Scientist: The target is a HypC/HybG/HupF family hydrogenase formation chaperone from an Acidimicrobiaceae bacterium: MCVSVLAKVLEVDGPVAWVDIAGQRRGYNALLFPEVTLGDRVLVHAGMVIQILDDNEAEEVEAAIKELQDIDKTWGQIDPVLESE

The starting nanobody, numbered sequentially, is: QVQLQESGGGLVQAGGSLRLSCAASGTTYSLYYMGWYRQAPGKERELVAGIFDDGSTFYADSVKGRFTISRDNAKNTVYLQMNSLKPEDTAVYYCAVVLQDEDDPDAFFAYWGQGTQVTVSS

Folding the sequences together gives this model.
């Protein structure tokens, strides 16, 4: 169950930040972060922006997503080592 | 008039504990989101922990296992239990609240607290 999602801000329209999530445009309430702007990377959850990420934070989240995607591509072939230990 | 009352900050030695409280008053709107953010000198404000009306929670990696967020809906209050405190936890801690109008589910209102200082000495 994913609680928070990384998104990139495409447009800001009043209190709404329009973001890209995996190629899909979605609108999120940015009331806590009125300073949000085009190109920001943000965490979103339950219809709202909950954090603006700096470059280091965003890179860490992107790296974690990439790692999960690599695991997902091979999860059917991965030996369940934790269960055998 | 919505008011946020933060309390529980202070000076504590490394390894110690503090419990922060944030109480929202002056409203009949539902608590949609309550969270704790912190800002150390020279740094951006960062999310520490958050809790939504459905009970889902978020924790920054730097505090997982040490901090616990909880809420008391009857009191419109959120708590942050901070254990095993480290000098790097030193910051001003801010409560953030998002309220929702039950009669208009598209109506949300956001408020920030004034902040409470937490200082962890080595």
């Amino acid at each position: 169950m994913c609680v928070s999602v990384l998104a990139k801000v495409l447009e800001v329209d009043g209190p709404v930040a329009w973001v890209d999530i995996a190629g899909q445009r979605r609108g999120y309430n940015a009331l806590l972060f009125p300073e949000v702007t085009l190109g920001d990377r943000v965490l979103v959850h339950a219809g709202m922006v909950i954090q603006i990420l700096d470059d280091n934070e965003a890179e860490e989240v992107e790296a974690a997503i990439k790692e999960l995607q690599d695991i997902d591509k091979t999860w059917g072939q991965i030996d369940p080592v934790l269960e055998s230990e | 008039q919505v008011q946020l009352q933060e309390s529980g900050g202070g000076l504590v030695q490394a390894g110690g504990s503090l419990r922060l409280s944030c109480a929202a008053s002056g409203t009949t709107y539902s608590l949609y989101y309550m969270g704790w953010y912190r800002q150390a000198p020279g740094k951006e404000r960062e999310l520490v922990a958050g809790i939504f009306d459905d009970g889902s929670t978020f924790y920054a990696d730097s505090v997982k296992g040490r901090f616990t967020i909880s809420r008391d809906n009857a009191k419109n209050t959120v708590y942050l239990q901070m254990n095993s405190l480290k000098p790097e936890d030193t910051a001003v801690y801010y409560c953030a609240v998002v309220l929702q109008d039950e009669d208009d589910p598209d109506a949300f209102f956001a408020y920030w607290g004034q902040g409470t200082q937490v200082t962890v000495s080595s």

Colleague: All structures and binding outcomes here are computed, not measured.

Scientist: What is the predicted effect of the binder mutations Phe58Asp and Phe109Gly?

Colleague: Greatly impaired binding. Phe58 in CDR2 rests against target Ser4 and Leu43, while Phe109 in CDR3 grazes target Leu31. With both rings gone, no reliable complex emerges, and neither mutation can be singled out. We keep the starting nanobody as the working design.

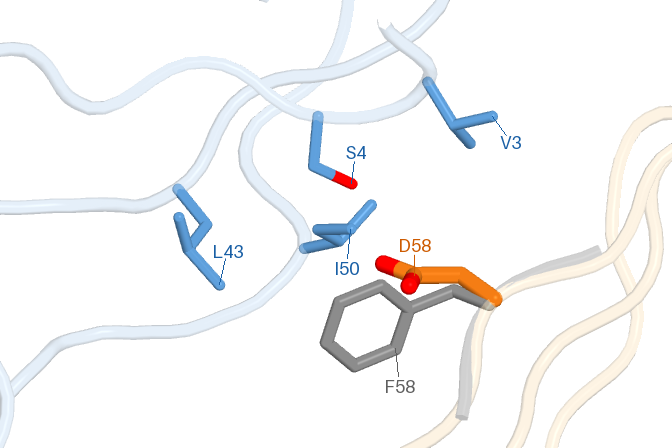
Phe58Asp overlaid on the earlier pose near target Ser4, Leu43 and Ile50, with the old side chain gray, the new orange and the target blue. These views use one predicted model apiece and draw its polar contacts as dashes; the text goes by what most predictions agree on, which may be fewer bonds.

Scientist: Do Phe52Leu and Phe109Ile compromise predicted binding?

Colleague: Yes, severely, so neither stays. Phe52 in CDR2 lies against target His45, Ala46, Met48 and Ile50. Leucine is hydrophobic too but may not replace that broad, flat ring. The variant has no dependable pose, and Ile109 could share the blame.

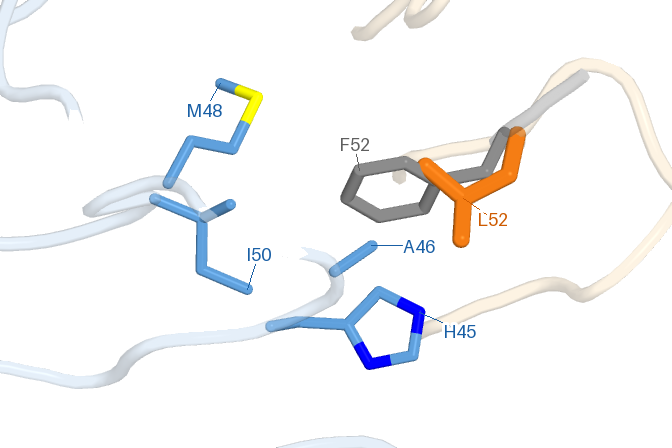
Phe52Leu overlaid on the earlier pose near target His45, Ala46, Met48 and Ile50.

Scientist: Take Tyr32His, Phe58Asp and Phe108Trp: better, worse or equivalent?

Colleague: A better predicted binder, and our new working design. His32 in CDR1 keeps tyrosine's hydrogen bond to the backbone of target Ala46, and packs on that residue instead of Met48. Asp58 trades the ring's contacts for hydrogen bonds to target Ser4 and His45, plus packing on Ile50. Trp108 in CDR3, like the phenylalanine, only brushes target Asn29 and Leu31. The new hydrogen bonds may help, though credit belongs to the trio. Evidently Asp58 is acceptable in this company.

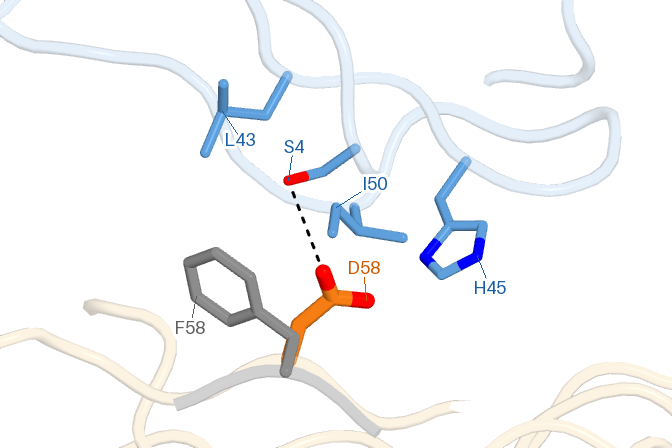
Phe58Asp beside target Ser4, Leu43, His45 and Ile50.

Scientist: With Asp106Glu and Phe109Gly, should we expect to keep, gain or lose binding?

Colleague: A gain is predicted, and both join the working design. Neither acid at 106 holds a steady contact, and position 109 still just grazes target Leu31. The additions come elsewhere: binder His32 packs on target Met48, framework Tyr37 packs on target Leu32, and binder Gln100 hydrogen-bonds to target Asn29. Glycine's flexibility may let CDR3 settle differently, but it accompanied a loss in the first step, so context seems to matter.

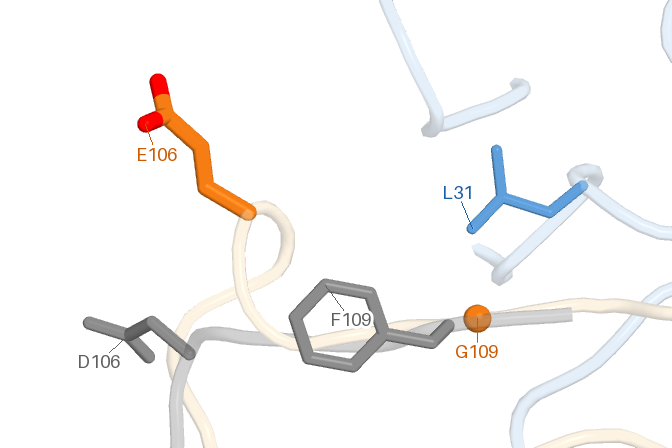
Phe109Gly and Asp106Glu, with target Leu31.

Scientist: How would you characterise the next step, Ser56Tyr, Asp58Ile and Trp108His?

Colleague: Predicted binding is impaired, so we drop them. Tyr56 packs on target His45, which serine hardly reached. Ile58 keeps contact with target Ile50 but cannot hydrogen-bond to His45. In the working design, Trp108 now lies against target Pro15, Val16 and Asn29, whereas the smaller histidine merely skims Leu31. Binder His32 and Tyr37 also lose packing. Together these losses probably outweigh the new contact.

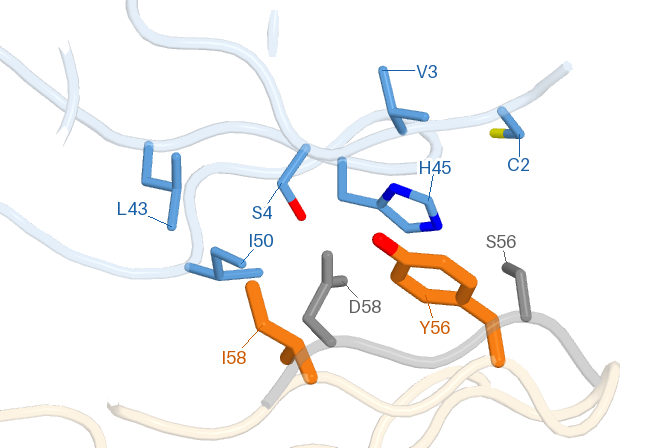
Asp58Ile and Ser56Tyr near target Ser4, His45 and Ile50.

Scientist: Do Ser30Gly and Leu99Glu weaken binding in the model?

Colleague: Yes, greatly, and we discard both. Position 30 in CDR1 has no steady contact either way, and Glu99 in CDR3 loses only leucine's faint touch on target Asn29. Yet the nanobody adopts a different pose. These contacts don't explain why, though altered loop shape might.

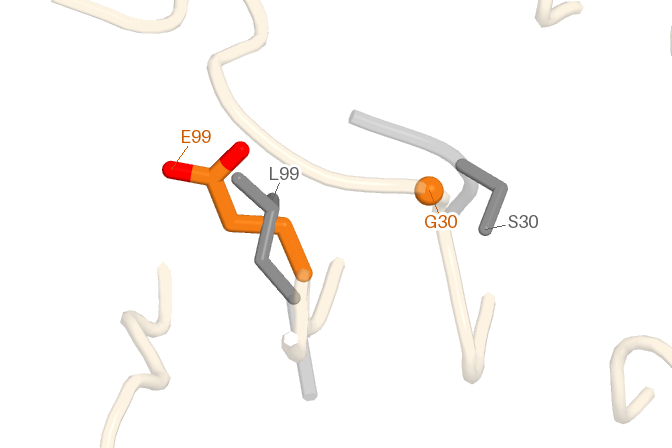
Leu99Glu and Ser30Gly, with the old binder overlaid on the new pose and no target residue close enough to draw.

Scientist: Is Ser56Val with Leu99Arg and Gln100Tyr better, worse or equivalent?

Colleague: Far worse by prediction, so the working design stands. Val56 grazes target His45 as serine did, while Arg99 and Tyr100 find no lasting partner. Gln100's hydrogen bond to target Asn29 disappears, suggesting its flexible amide suits that spot. Binder His32 also loses packing on target Ala46, and binder Trp108 on target Val16.

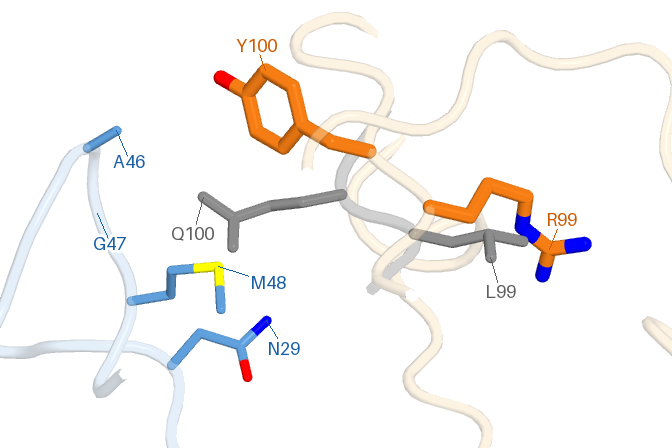
Gln100Tyr and Leu99Arg near target Asn29, Ala46, Gly47 and Met48.

Scientist: Would Ser56Asn, Asp58Ser and Val98Ile keep, gain or lose binding?

Colleague: They are expected to lose a lot, and none is kept. Asn56 makes only glancing contacts. Ser58, shorter and uncharged, gives up the hydrogen bond to target His45 and hardly reaches Ile50. Ile98 in CDR3 packs on target Leu32 and Met48 just as valine did, but binder Tyr37 loses its packing on that leucine. The missing aspartate is one plausible cause, and crowding by Ile98 another.

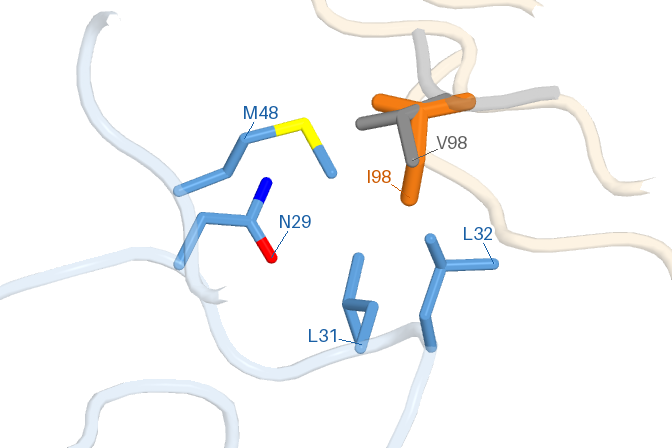
Val98Ile beside target Leu31, Leu32 and Met48.

Scientist: What is the predicted outcome of Tyr33Arg and Pro105Phe?

Colleague: Heavily impaired binding, so both are dropped. Tyr33 in CDR1 covers target Leu32, Met48 and Ile50. Arginine misses Leu32 and brings a charge to this hydrophobic patch. Phe105 in CDR3 loses proline's contact with target Val16. Binder His32's packing and Asp58's hydrogen bond go too, suggesting a wider loosening.

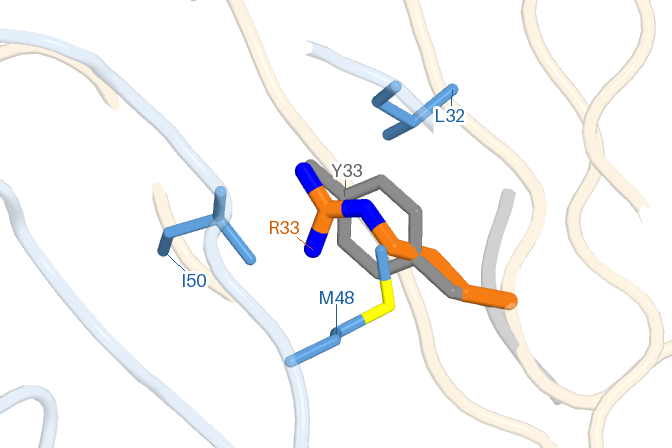
Tyr33Arg beside target Leu32, Met48 and Ile50.

Scientist: Do Phe52Tyr, Asp58Leu and Ala96His compromise the modelled binding?

Colleague: Yes, drastically, and we keep none. No convincing pose remains, so any reason is inference. Tyr52 adds a hydroxyl where the ring meets target His45, Ala46 and Met48. Leu58 cannot hydrogen-bond to that histidine, and His96 may be too bulky where CDR3's small alanine meets target Leu32.

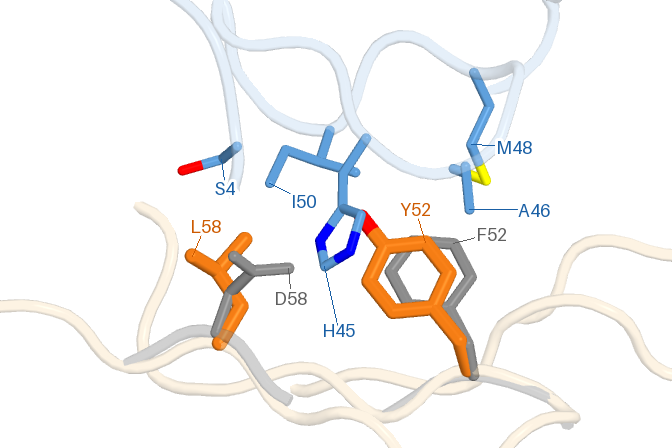
Phe52Tyr and Asp58Leu overlaid on the earlier pose near target His45, Met48 and Ile50.

Scientist: How do you rate Phe52Tyr with Ser56Gln and Val98Thr?

Colleague: A much worse predicted binder, with no trustworthy pose, so we set it aside. Gln56 lengthens a side chain that only skimmed target His45. Threonine has valine's shape but would place a hydroxyl against hydrophobic target Leu32 and Met48. Tyr52 has now appeared in two losses, though never alone.

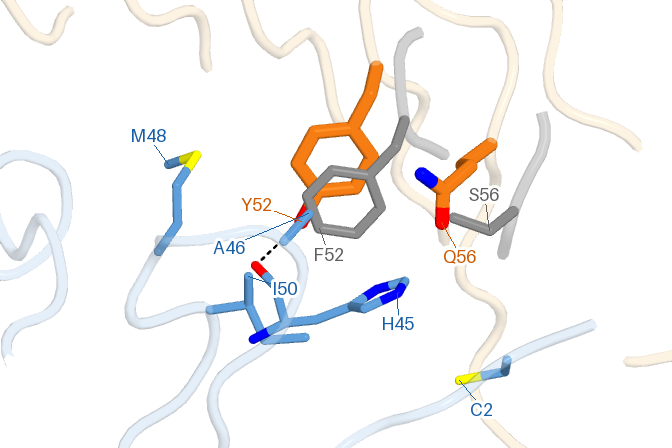
Phe52Tyr and Ser56Gln near target His45, Ala46 and Met48.

Scientist: Are His32Met, Tyr33Ser and Thr57Leu likely to keep, gain or lose binding?

Colleague: The prediction is a large loss, so they go. The model cannot place this variant reliably. Serine is probably too small to cover target Leu32, Met48 and Ile50, and methionine lacks the polar ring of His32, which hydrogen-bonds to target Ala46. Thr57 in CDR2 had only a light touch on target His45.

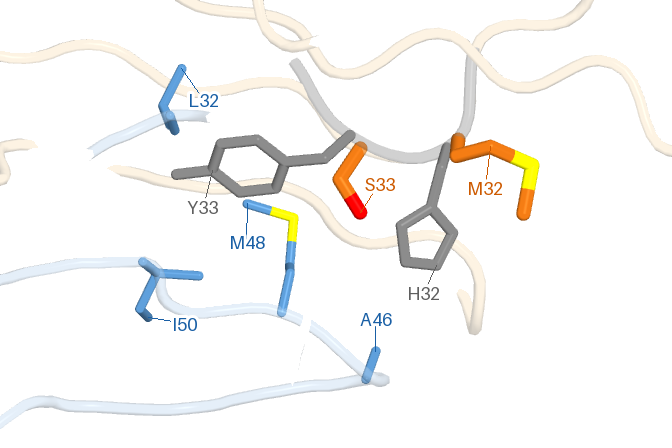
Tyr33Ser and His32Met overlaid on the earlier pose near target Leu32, Ala46, Met48 and Ile50.

Scientist: What does the model make of Phe52Pro, Leu99Phe and Ala110Trp?

Colleague: Predicted binding is sharply impaired, with no credible pose, and nothing carries forward. Proline removes the ring at 52 and constrains the CDR2 backbone. Ala110 in CDR3 sits against target Leu31 and Leu32, where tryptophan may not fit. Phe99 enlarges a residue that scarcely meets the target.

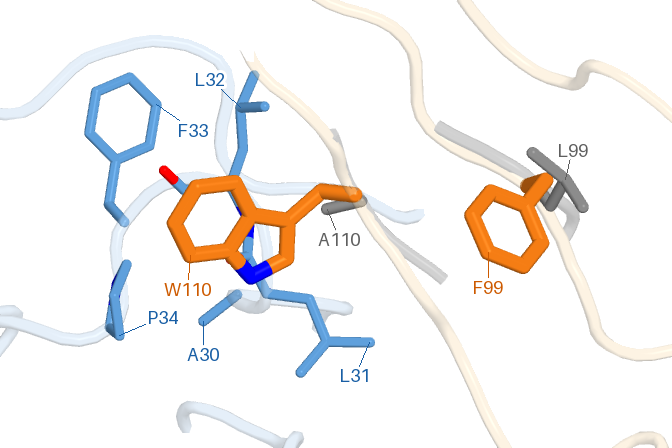
Ala110Trp and Leu99Phe overlaid on the earlier pose near target Leu31, Leu32 and Phe33.

Scientist: Do Phe52Lys and Trp108Met hurt predicted binding?

Colleague: Yes, badly, and the working design holds. The complex is no longer well defined. Lysine brings a charge to the site on target His45, Ala46 and Met48, and methionine lacks the broad face that tryptophan presents to target Pro15, Val16 and Asn29. Either could matter.

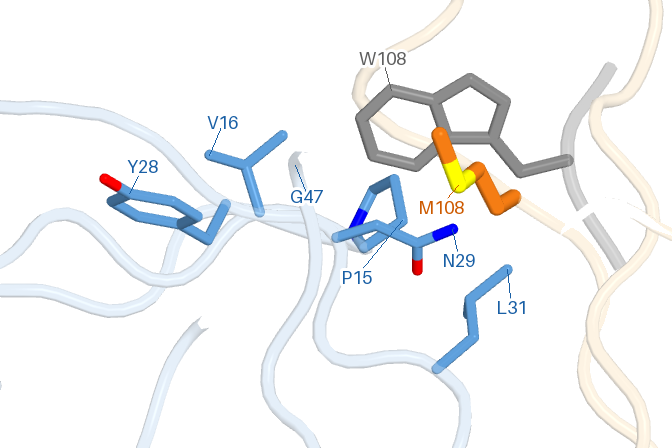
Trp108Met overlaid on the earlier pose near target Pro15, Val16 and Asn29.

Scientist: Is Tyr33Thr with Asp58Tyr better, worse or equivalent?

Colleague: Much worse in the prediction, with no firm pose, so neither is adopted. Threonine probably cannot span target Leu32, Met48 and Ile50, and Tyr58 replaces the compact acid that bonds to target His45. A ring at 58 did fit in the starting design, so bulk alone is a doubtful explanation.

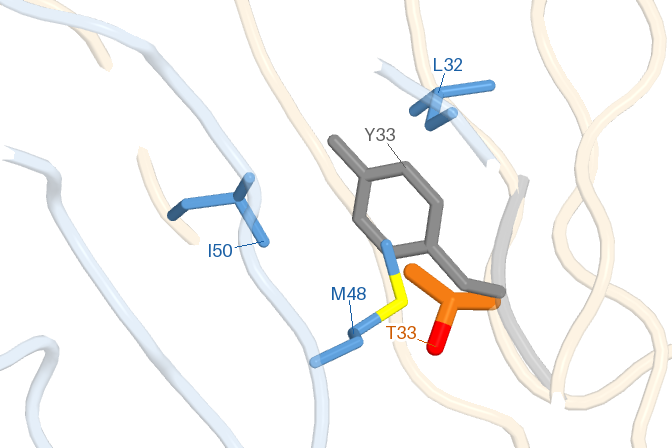
Tyr33Thr overlaid on the earlier pose near target Leu32, Met48 and Ile50.

Scientist: Should Thr57Ser, Leu99Asn and Tyr111His keep, gain or lose binding?

Colleague: They are predicted to lose heavily, leaving no reliable pose, and are dropped. The original residues only brush target His45, Asn29 and Leu32, respectively, so contacts don't explain it. Leu99 and Tyr111 may help support CDR3.

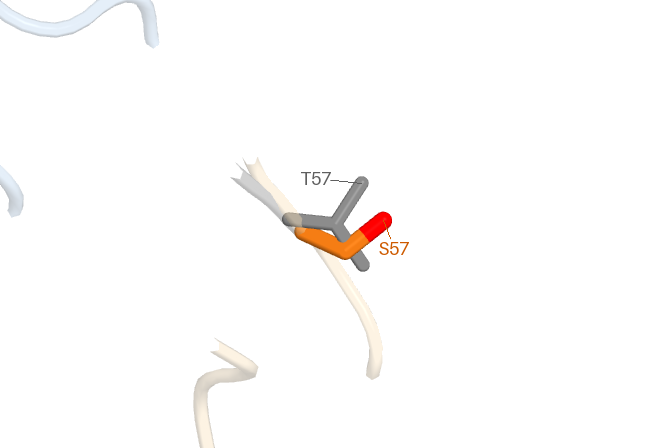
Thr57Ser overlaid on the earlier pose, with no target residue close enough to draw.

Scientist: Which design is best overall?

Colleague: The one carrying Tyr32His, Phe58Asp, Asp106Glu, Phe108Trp and Phe109Gly. It is predicted to bind far better than the start, with moderate confidence in its interface.

Its sequence is: QVQLQESGGGLVQAGGSLRLSCAASGTTYSLHYMGWYRQAPGKERELVAGIFDDGSTDYADSVKGRFTISRDNAKNTVYLQMNSLKPEDTAVYYCAVVLQDEDDPEAWGAYWGQGTQVTVSS

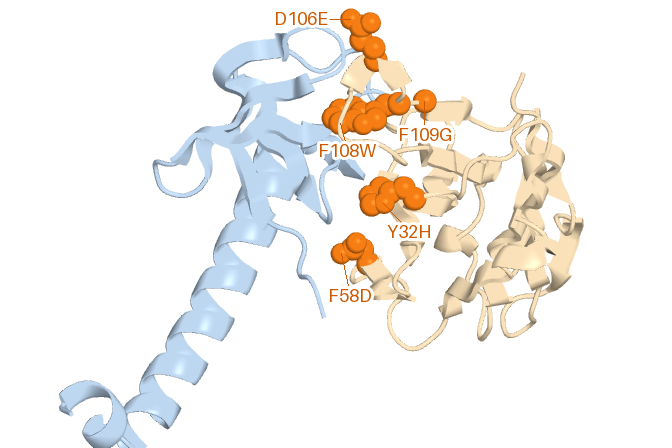
The final complex, with the target pale blue, the binder pale orange and side chains that differ from the start as orange spheres.

Scientist: So what does this target want from a binder?

Colleague: The predictions favor covering target Leu32, Met48 and Ile50 and their neighbors with aromatic rings at binder positions 33 and 52, backed by compact Ala96, Val98 and Ala110. Framework Tyr37 and Trp112 add packing and hydrogen bonds to the target's backbone. Around that core, they favor binder His32 bonding to target Ala46, Asp58 to target His45, and Gln100 to target Asn29, with Pro105 and a broad Trp108 against target Val16.

They disfavor charged or small residues at 33 and 52, and bulk at 96 and 110. Every variant replacing Phe52 or Leu99 fares far worse, even though Leu99 hardly contacts the target. Since mutations always come in groups, these preferences remain inferences.